# Substitutions in a minibinder against leghemoglobin 49

The target was leghemoglobin 49 from Vicia faba.

Target sequence: GFTQQQEALVNSSWESFKQNPSYSVLFYTIILEKAPAAKGMFSFLKDSAGVVDSPKLQAHAEQVFGMVRDSAIQLQATGEVVLKNGSLGAIHIQKGVVDPHFVVVKEALLKTIKEASGDKWSEELSIAWEVAYDGLATAIKKAMS

Starting binder sequence: GLFELELLMLRFFEDLEDVAEESPEAIKRVIRRHGRDARRIRGDDEEEFRLFIAILRFLAAGFFYGLEDSEFSEEEQEEILEEFVRVVEEQ

Predicted complex (target, then binder):
């Protein structure tokens, strides 16, 4: 199961992520680069620093990463992720959708955490975030049915 | 195109966070406004648009997760979420 050490790695790197708003910018940049038409977007975001340095976008990124971090806490404590509000699943209901977007967001999250962790990064830390993310994604997918 | 939709997404979450503590109606107005803008700038590639919408929905889940700690009641939170779902389904 999910261990106390895995949770500690997630919590520590979560604090590192919050220390510099540039990591939230990196997160959005990676997501936008995954879209086929996003080539060149990274250069554009750098040149449009006012949009990219928004405290409001930082707050939103912290909500996203915090949702995954809280899933790690649930996994360690109980072994599963349970959504407090089942309606969160409803926003993912979409006709005929294959779920490639969970992979896009996962890859962006993991790369961002790697950059934020610097020399403290390890495969164990990356696996902990991935397992927490996958637990959250599983809970969301269950609520979609 | 998709590039314009991606910029709209960043503005959407910025605007949502700007009004997140004001009122359910202020949040719903942001949702409706950006839904209208997305329809106006949508490109022709259905697969790209579906991926955009799916990513938007996951990121929006982060916003709604944050609202669970707000002063809004569960009923008010449901009203906002239902508006988001309605607008997204209209796309």
């Amino acid at each position: 199961g999910f261990t106390q050490q895995q949770e500690a790695l997630v919590n520590s790197s979560w604090e590192s992520f919050k220390q510099n708003p540039s990591y939230s910018v990196l997160f959005y940049t990676i997501i936008l680069e995954k879209a086929p038409a996003a080539k060149g977007m990274f250069s554009f975001l750098k040149d449009s620093a006012g949009v990219v340095d928004s405290p409001k976008l930082q707050a939103h990124a912290e909500q996203v990463f915090g949702m995954v971090r809280d899933s790690a806490i649930q996994l360690q404590a109980t072994g599963e992720v349970v959504l407090k509000n089942g309606s969160l699943g409803a926003i993912h209901i979409q006709k005929g959708v294959v779920d490639p977007h969970f992979v896009v967001v996962k890859e962006a999250l993991l790369k961002t955490i790697k950059e934020a962790s610097g020399d403290k990064w390890s495969e164990e830390l990356s696996i902990a975030w991935e397992v927490a993310y996958d637990g959250l994604a599983t809970a969301i997918k269950k609520a979609m049915s | 195109g998709l590039f314009e939709l991606e910029l709209l997404m960043l503005r959407f979450f910025e605007d949502l966070e700007d009004v997140a503590e004001e009122s359910p109606e202020a949040i719903k107005r942001v949702i409706r406004r950006h839904g209208r803008d997305a329809r106006r700038i949508r490109g022709d590639d259905e697969e790209e648009f579906r991926l955009f919408i799916a990513i938007l929905r996951f990121l929006a889940a982060g916003f709604f997760y944050g609202l669970e700690d707000s002063e809004f009641s569960e009923e008010e939170q449901e009203e906002i979420l239902e508006e988001f779902v309605r607008v997204v389904e209209e796309q």

All structures, and all gains or losses in binding, were computed rather than measured.

## Glu48→Met + Tyr65→Met

The complex with the Glu48→Met + Tyr65→Met mutant was predicted to be far weaker than with the starting design, which remained the current lead. In binder helix 3, Tyr65 had packed against target Met67 and Asp70 and hydrogen-bonded to the latter, whereas Glu48 had no steady partner. The mutant could not be placed reliably. Losing the tyrosine ring and hydroxyl was a plausible cause, though neither substitution was tested alone.

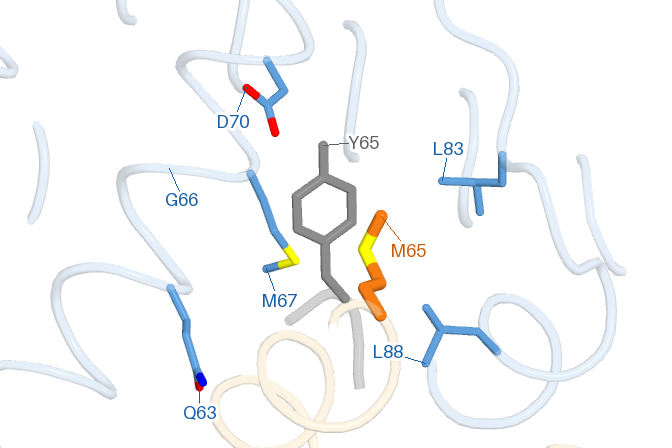
Binder Tyr65→Met near target Met67 and Asp70, with the old side chain gray, the new one orange and target residues blue. In every panel, a dashed line is a polar contact in that particular model; the text counts only contacts that most of the models share.

## Glu14→Leu + Ala54→Ser

Assessed against the target, Glu14→Leu + Ala54→Ser was predicted to bind less strongly than the current lead and was dropped. In binder helix 1, Leu14 still touched target Lys56 and Leu57 but lost the hydrogen bond to Ser54. Binder Ser54 gained a hydrogen bond to target His101, and binder Asp18 a salt bridge to target Lys56. These gains apparently did not offset the losses, which included a hydrogen bond between binder Glu78 and target Ser87.

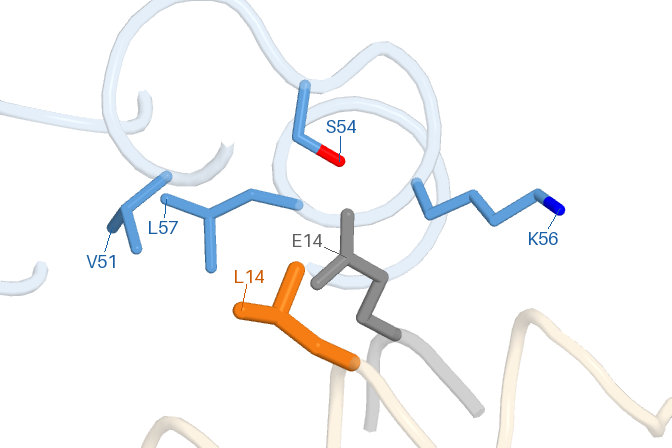
Binder Glu14→Leu beside target Ser54, Lys56 and Leu57.

## Glu17→His + Ala61→Leu

Placed in the current lead, Glu17→His + Ala61→Leu seemed favorable to modelled binding, and both substitutions were kept. Binder His17, in helix 1, stayed against target Lys56 and His60, hydrogen-bonding to His60 instead of Gln63. In helix 3, Ala61 had scarcely reached the target, whereas Leu61 packed against target Met67 and Ile140. Better filling of this nonpolar space may have helped, although the two effects were not separated.

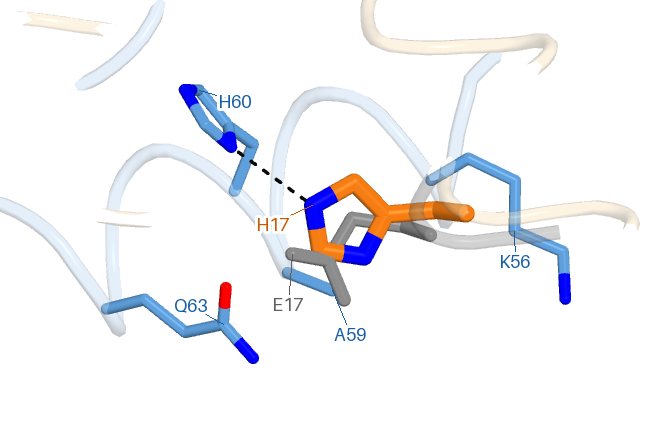
Binder Glu17→His among target Lys56, Ala59, His60 and Gln63.

## Glu6→Lys + Glu68→Tyr

The Glu6→Lys + Glu68→Tyr mutant looked like a far worse binder than the current lead in the predictions and was discarded. Binder Glu6, in helix 1, had rested on target Leu32, while Glu68, in helix 3, had no lasting contact. No dependable pose emerged, so the contacts could not distinguish the effect of charge reversal from that of the added ring.

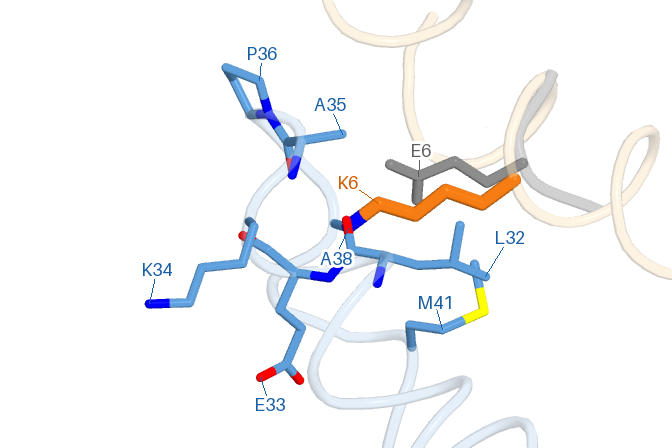
Binder Glu6→Lys, overlaid on the earlier pose, near target Leu32, Lys34 and Met41.

## Phe58→Tyr + Phe64→His

The target and the Phe58→Tyr + Phe64→His mutant were predicted to associate far less tightly, so the current lead stood. Binder Phe58, in helix 3, had sat among target Met67, Val105 and Tyr133; binder Phe64 had no steady contact. The mutant's position was uncertain, but burying a hydroxyl in this largely hydrophobic pocket could have been costly.

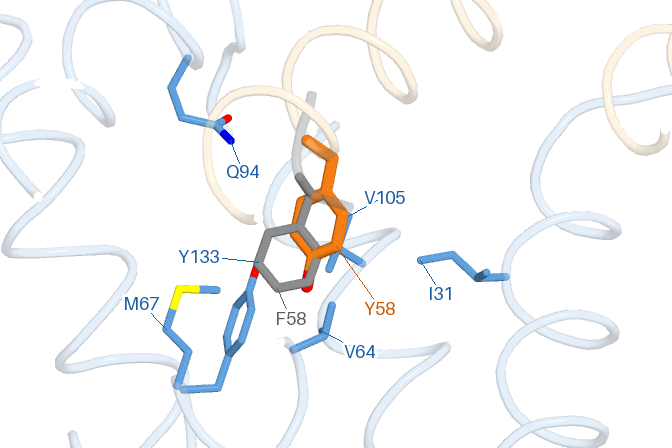
Binder Phe58→Tyr, overlaid on the earlier pose, among target Met67, Val105 and Tyr133.

## Glu48→Ile + Gly62→Thr

For Glu48→Ile + Gly62→Thr, computed binding was far weaker than for the current lead, and neither substitution was retained. In binder helix 3, Glu48 had touched target Pro36, and Gly62 had grazed target His60, Gln63, Val64 and Met67. The mutant had no reliable placement. A side chain at position 62 may have crowded this close approach, and both new residues were β-branched, which helices generally disfavor.

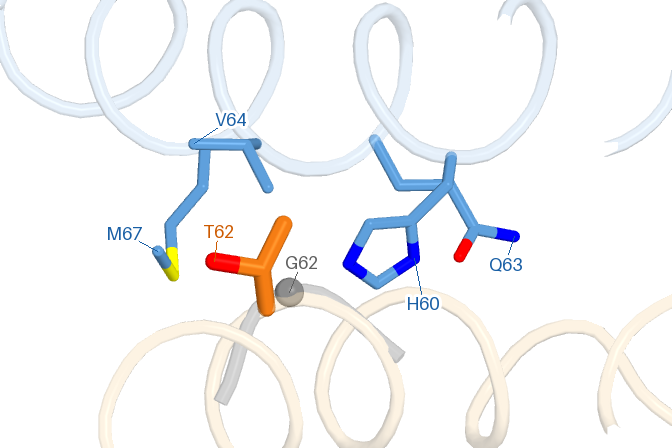
Binder Gly62→Thr, overlaid on the earlier pose, facing target His60, Gln63, Val64 and Met67.

## Leu2→Ile + His17→Met

Introducing Leu2→Ile + His17→Met appeared to favor predicted binding, and this mutant became the current lead. Binder Met17 gave up the hydrogen bond to target His60 but added packing against Ala59 and Gln63 to that against Lys56 and His60. Binder Ile2 kept target Ala37 and lost Ala35. The hydrogen bond thus seemed dispensable, perhaps because flexible methionine fitted along the target helix, though Ile2 may also have contributed.

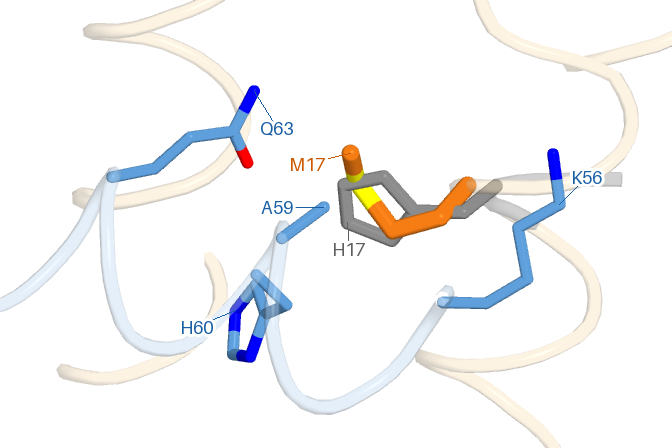
Binder His17→Met beside target Lys56, Ala59, His60 and Gln63.

## Phe64→Thr + Glu74→Tyr

As modelled, Phe64→Thr + Glu74→Tyr looked much poorer than the current lead and was set aside. Binder Glu74, in helix 4, had hydrogen-bonded to target Asn85, and no trustworthy pose was found for the mutant. Losing that bond may have mattered. Binder Phe64 had lacked a steady target partner but might have supported the binder's own fold.

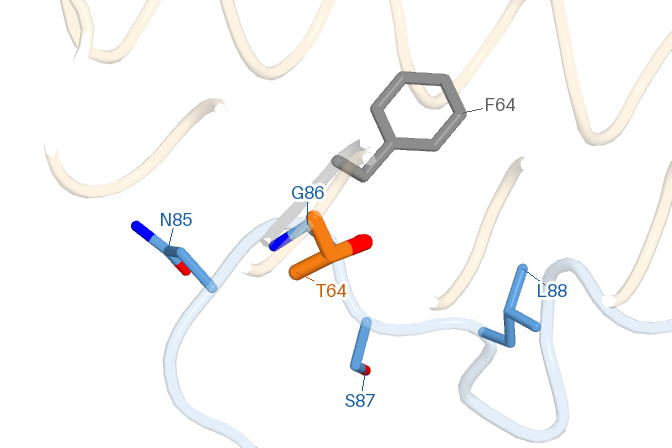
Binder Phe64→Thr, overlaid on the earlier pose, near target Asn85, Ser87 and Leu88.

## Glu68→Asp + Glu89→Thr

The complex with Glu68→Asp + Glu89→Thr was predicted to be much weaker, leaving the current lead in place. Binder Asp68 formed a salt bridge with target Lys84, which the glutamate had only brushed. Position 89, in helix 4, had no steady contact before or after. Binder Phe58 gained target Phe102, and binder Arg57 lost its packing against target Gln94. These small changes did not explain the large decline.

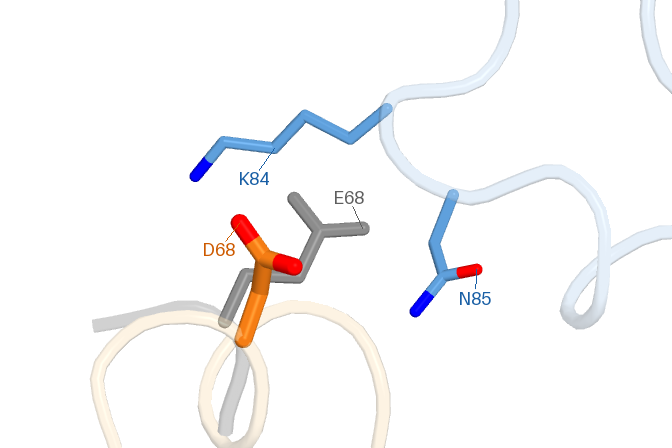
Binder Glu68→Asp beside target Lys84 and Asn85.

## Asp18→Glu + Leu59→Phe

When Asp18→Glu + Leu59→Phe was assessed, its predicted binding fell far below that of the current lead, and it was rejected. Binder Leu59, in helix 3, had packed against target Phe27 and His60, with a backbone hydrogen bond to the latter. Binder Asp18 had touched target Lys56. The mutant could not be positioned with confidence, possibly because a rigid ring did not fit the leucine's space.

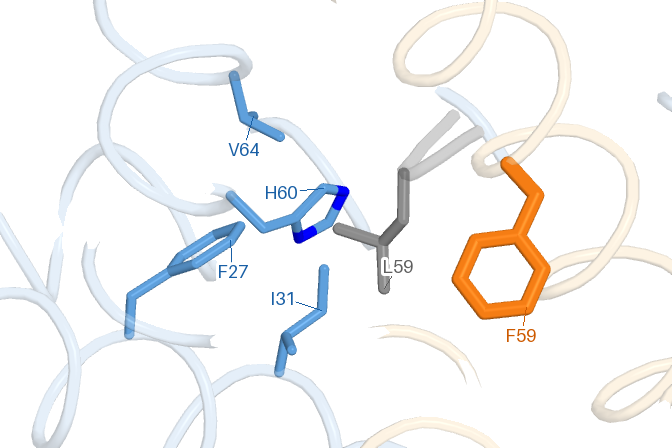
Binder Leu59→Phe, overlaid on the earlier pose, among target Phe27, Ile31, His60 and Val64.

## Ile55→Val + Phe58→Leu

In the current lead, Ile55→Val + Phe58→Leu seemed highly unfavorable to computed binding and was not adopted. Binder Val55 preserved the contact with target Ile31. Binder Leu58 kept target Val105 but exchanged Val64, Met67 and Tyr133 for Val97, His101 and Phe102, while binder Leu51 lost target Val104. The two smaller side chains probably left the hydrophobic pocket underfilled.

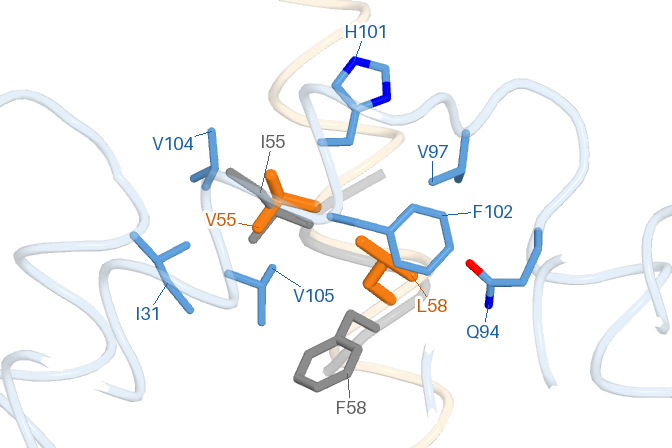
Binder Ile55→Val + Phe58→Leu near target Ile31, His101, Phe102 and Val105.

## Glu6→Gln + Glu14→Lys

The Glu6→Gln + Glu14→Lys mutant looked like a far weaker binder by computation, and the current lead was retained. Binder Glu6 had touched target Leu32, Ala38 and Met41. Binder Glu14 had hydrogen-bonded to target Ser54 while lying against Lys56 and Leu57. Repulsion between the new lysine and target Lys56 was plausible, but there was no reliable pose to support it.

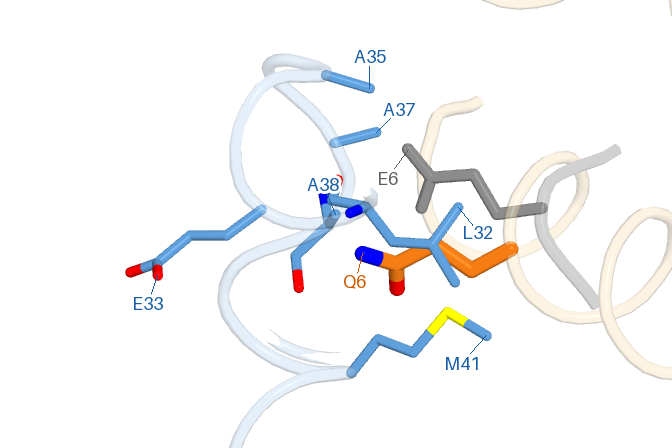
Binder Glu6→Gln, overlaid on the earlier pose, near target Leu32, Ala38 and Met41.

## Glu6→Leu + Arg57→Leu

The Glu6→Leu + Arg57→Leu mutant was predicted to form a tighter complex than the current lead and replaced it. The binder shifted, with Leu6 keeping target Leu32 and trading Ala38 and Met41 for Ile31. In helix 3, Arg57 had touched target Ile93, Gln94 and Val97 and hydrogen-bonded to Gln94; binder Leu57 instead met target Ile91 and His92. Both substitutions replaced a charge near nonpolar target side chains, so either or both could have eased burial.

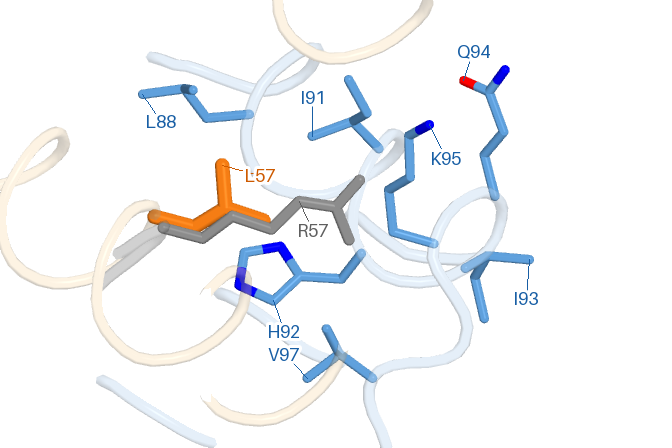
Binder Arg57→Leu near target Ile91, His92, Gln94 and Val97.

## Leu57→Trp + Gly62→Lys

Target binding by Leu57→Trp + Gly62→Lys was computed to be far weaker, so the current lead was unchanged. Binder Leu57 had lain against target Ile91 and His92, and binder Gly62 had just reached target Gln63, Val64 and Met67. No convincing pose was obtained. Both replacements added considerable bulk to helix 3, suggesting that it could no longer seat against the target.

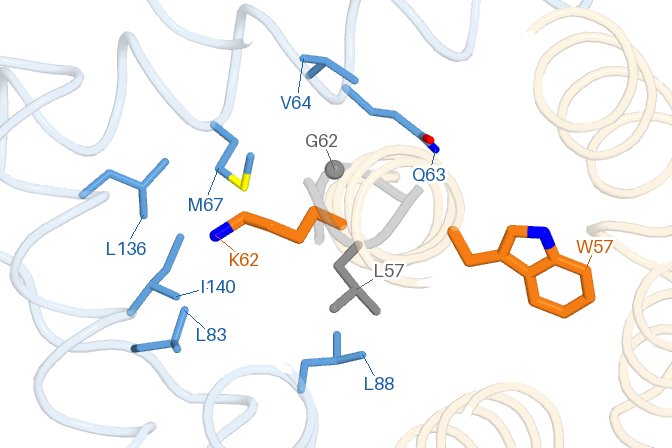
Binder Leu57→Trp + Gly62→Lys, overlaid on the earlier pose, near target Gln63, Val64, Met67 and Leu88.

## Leu10→Val + Leu61→His

Added to the current lead, Leu10→Val + Leu61→His seemed of little consequence for predicted binding and was not carried forward. Binder Val10, in helix 1, kept target Tyr28 and Leu32 and added Leu57. Binder His61 touched the same target Met67, Leu88 and Ile140 as the leucine. Preserved packing probably explained the tolerance, although opposing effects could have cancelled.

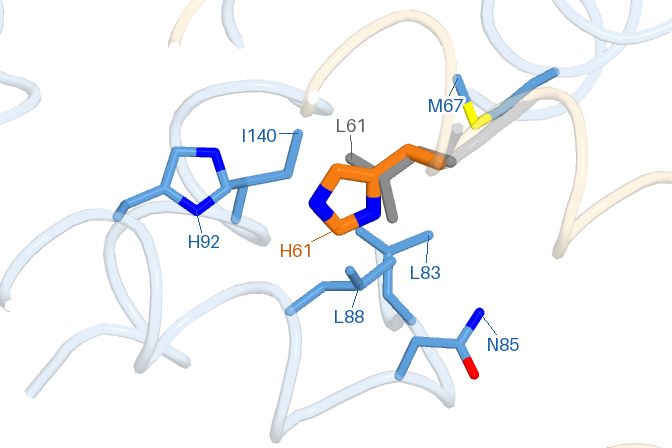
Binder Leu61→His among target Met67, Leu88 and Ile140.

## Leu7→Phe + Tyr65→Phe

The Leu7→Phe + Tyr65→Phe mutant looked far inferior to the current lead in modelled binding and was dropped. Binder Phe7 met target Met41 instead of Leu32, and the pose shifted, costing helix 1 contacts with target Ile31 and Ala35. Binder Phe65 lost the tyrosine's packing against target Gly66, Met67 and Asp70. The added bulk at position 7, the missing hydroxyl at 65, or both may have displaced the binder.

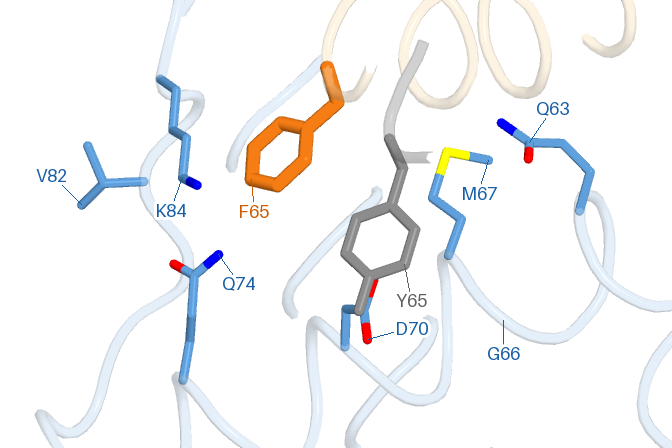
Binder Tyr65→Phe near target Gly66, Met67 and Asp70.

## Arg50→Glu + Gly62→Pro

The complex with Arg50→Glu + Gly62→Pro was predicted to be less tight, and the current lead stayed. Binder Arg50, in helix 3, had packed against target Gly96 and His101, whereas Glu50 only skimmed the surface. Binder Pro62 engaged target Gln63, Val64 and Met67, but binder Phe58 lost target Val64, and binder Leu59 lost packing against target Ile31 and His60. Proline may have distorted the helix or pushed its neighbors away.

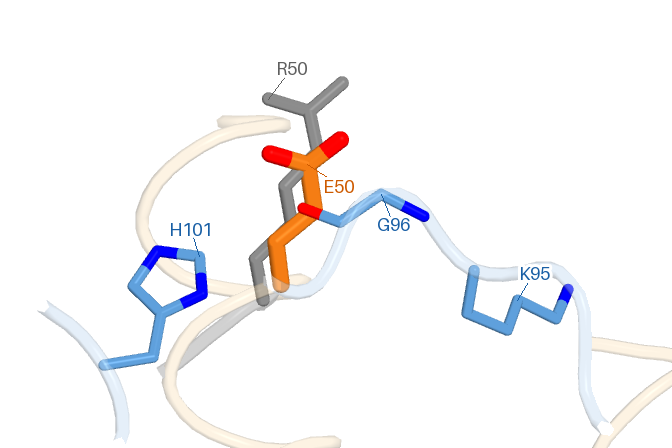
Binder Arg50→Glu beside target Lys95, Gly96 and His101.

## Phe3→Val + Glu48→Tyr

On assessment, Phe3→Val + Glu48→Tyr was expected to bind less strongly than the current lead and was not kept. Binder Phe3, in helix 1, had spanned target Leu32, Ala35 and Phe44; valine reached only Ala37 and Ala38. Binder Tyr48 packed against target Pro36, which the glutamate had merely brushed. That apparently did not compensate, as binder Leu6 and Leu59 also lost target Ile31, and binder Leu7 lost target Leu32.

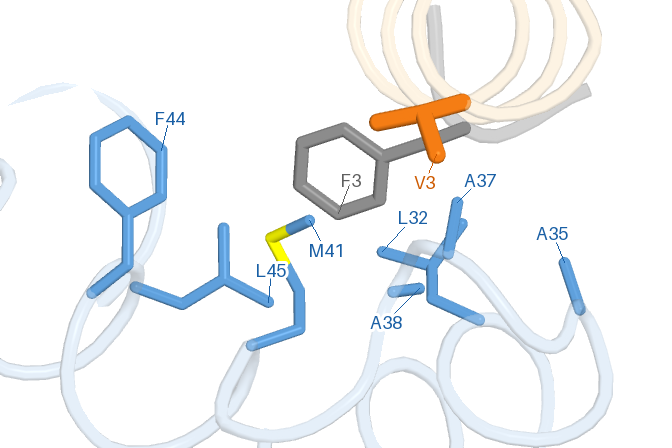
Binder Phe3→Val near target Leu32, Ala35, Ala37, Ala38 and Phe44.

## The final design and what the predictions favored

The best design carried Leu2→Ile + Glu6→Leu + Glu17→Met + Arg57→Leu + Ala61→Leu. It was predicted to bind far better than the starting design, with a confidently modelled interface.

Final binder sequence: GIFELLLLMLRFFEDLMDVAEESPEAIKRVIRRHGRDARRIRGDDEEEFRLFIAILLFLALGFFYGLEDSEFSEEEQEEILEEFVRVVEEQ

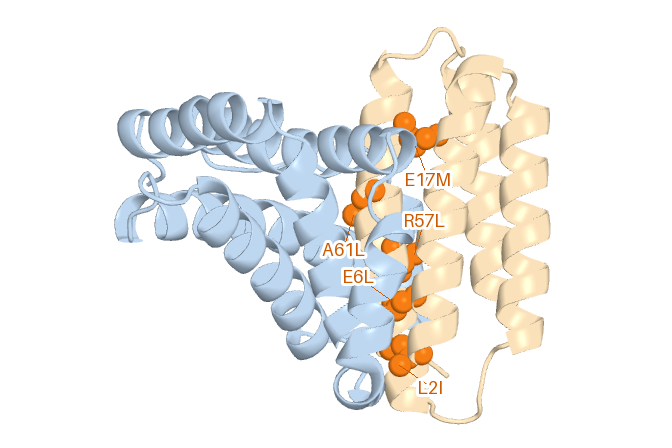
The final complex, with the target pale blue, the binder pale orange and side chains that differ from the start as orange spheres.

The predictions favored a hydrophobic face on binder helix 3. Phe58 sat among target Val64, Met67, Val105 and Tyr133, flanked by binder leucines at 57, 59 and 61, with histidine apparently tolerated at 61. Glycine was preferred at 62, and tyrosine at 65 beside target Met67 and Asp70. Binder helix 4 extended this surface, with Leu81, Phe84 and Val88 covering target Leu88 and Ile91.

On binder helix 1, the predictions favored phenylalanine at 3 and aliphatic side chains at 6, 7 and 10 around target Leu32. Further along, the preferred residues were methionine at 17, against target Ala59, His60 and Gln63, and the acidic Glu14 and Asp18, paired with target Ser54 and Lys56.

The changes to avoid in the binder were shrinking Phe3 or Phe58, adding a hydroxyl at 58, placing aromatic bulk at 7, 57 or 59, and replacing Glu14, Gly62 or Tyr65. Every mutant altering Glu48, Phe64 or Glu68 also fared worse, for less evident reasons. Because all substitutions came in pairs, these single-position preferences remained inferences.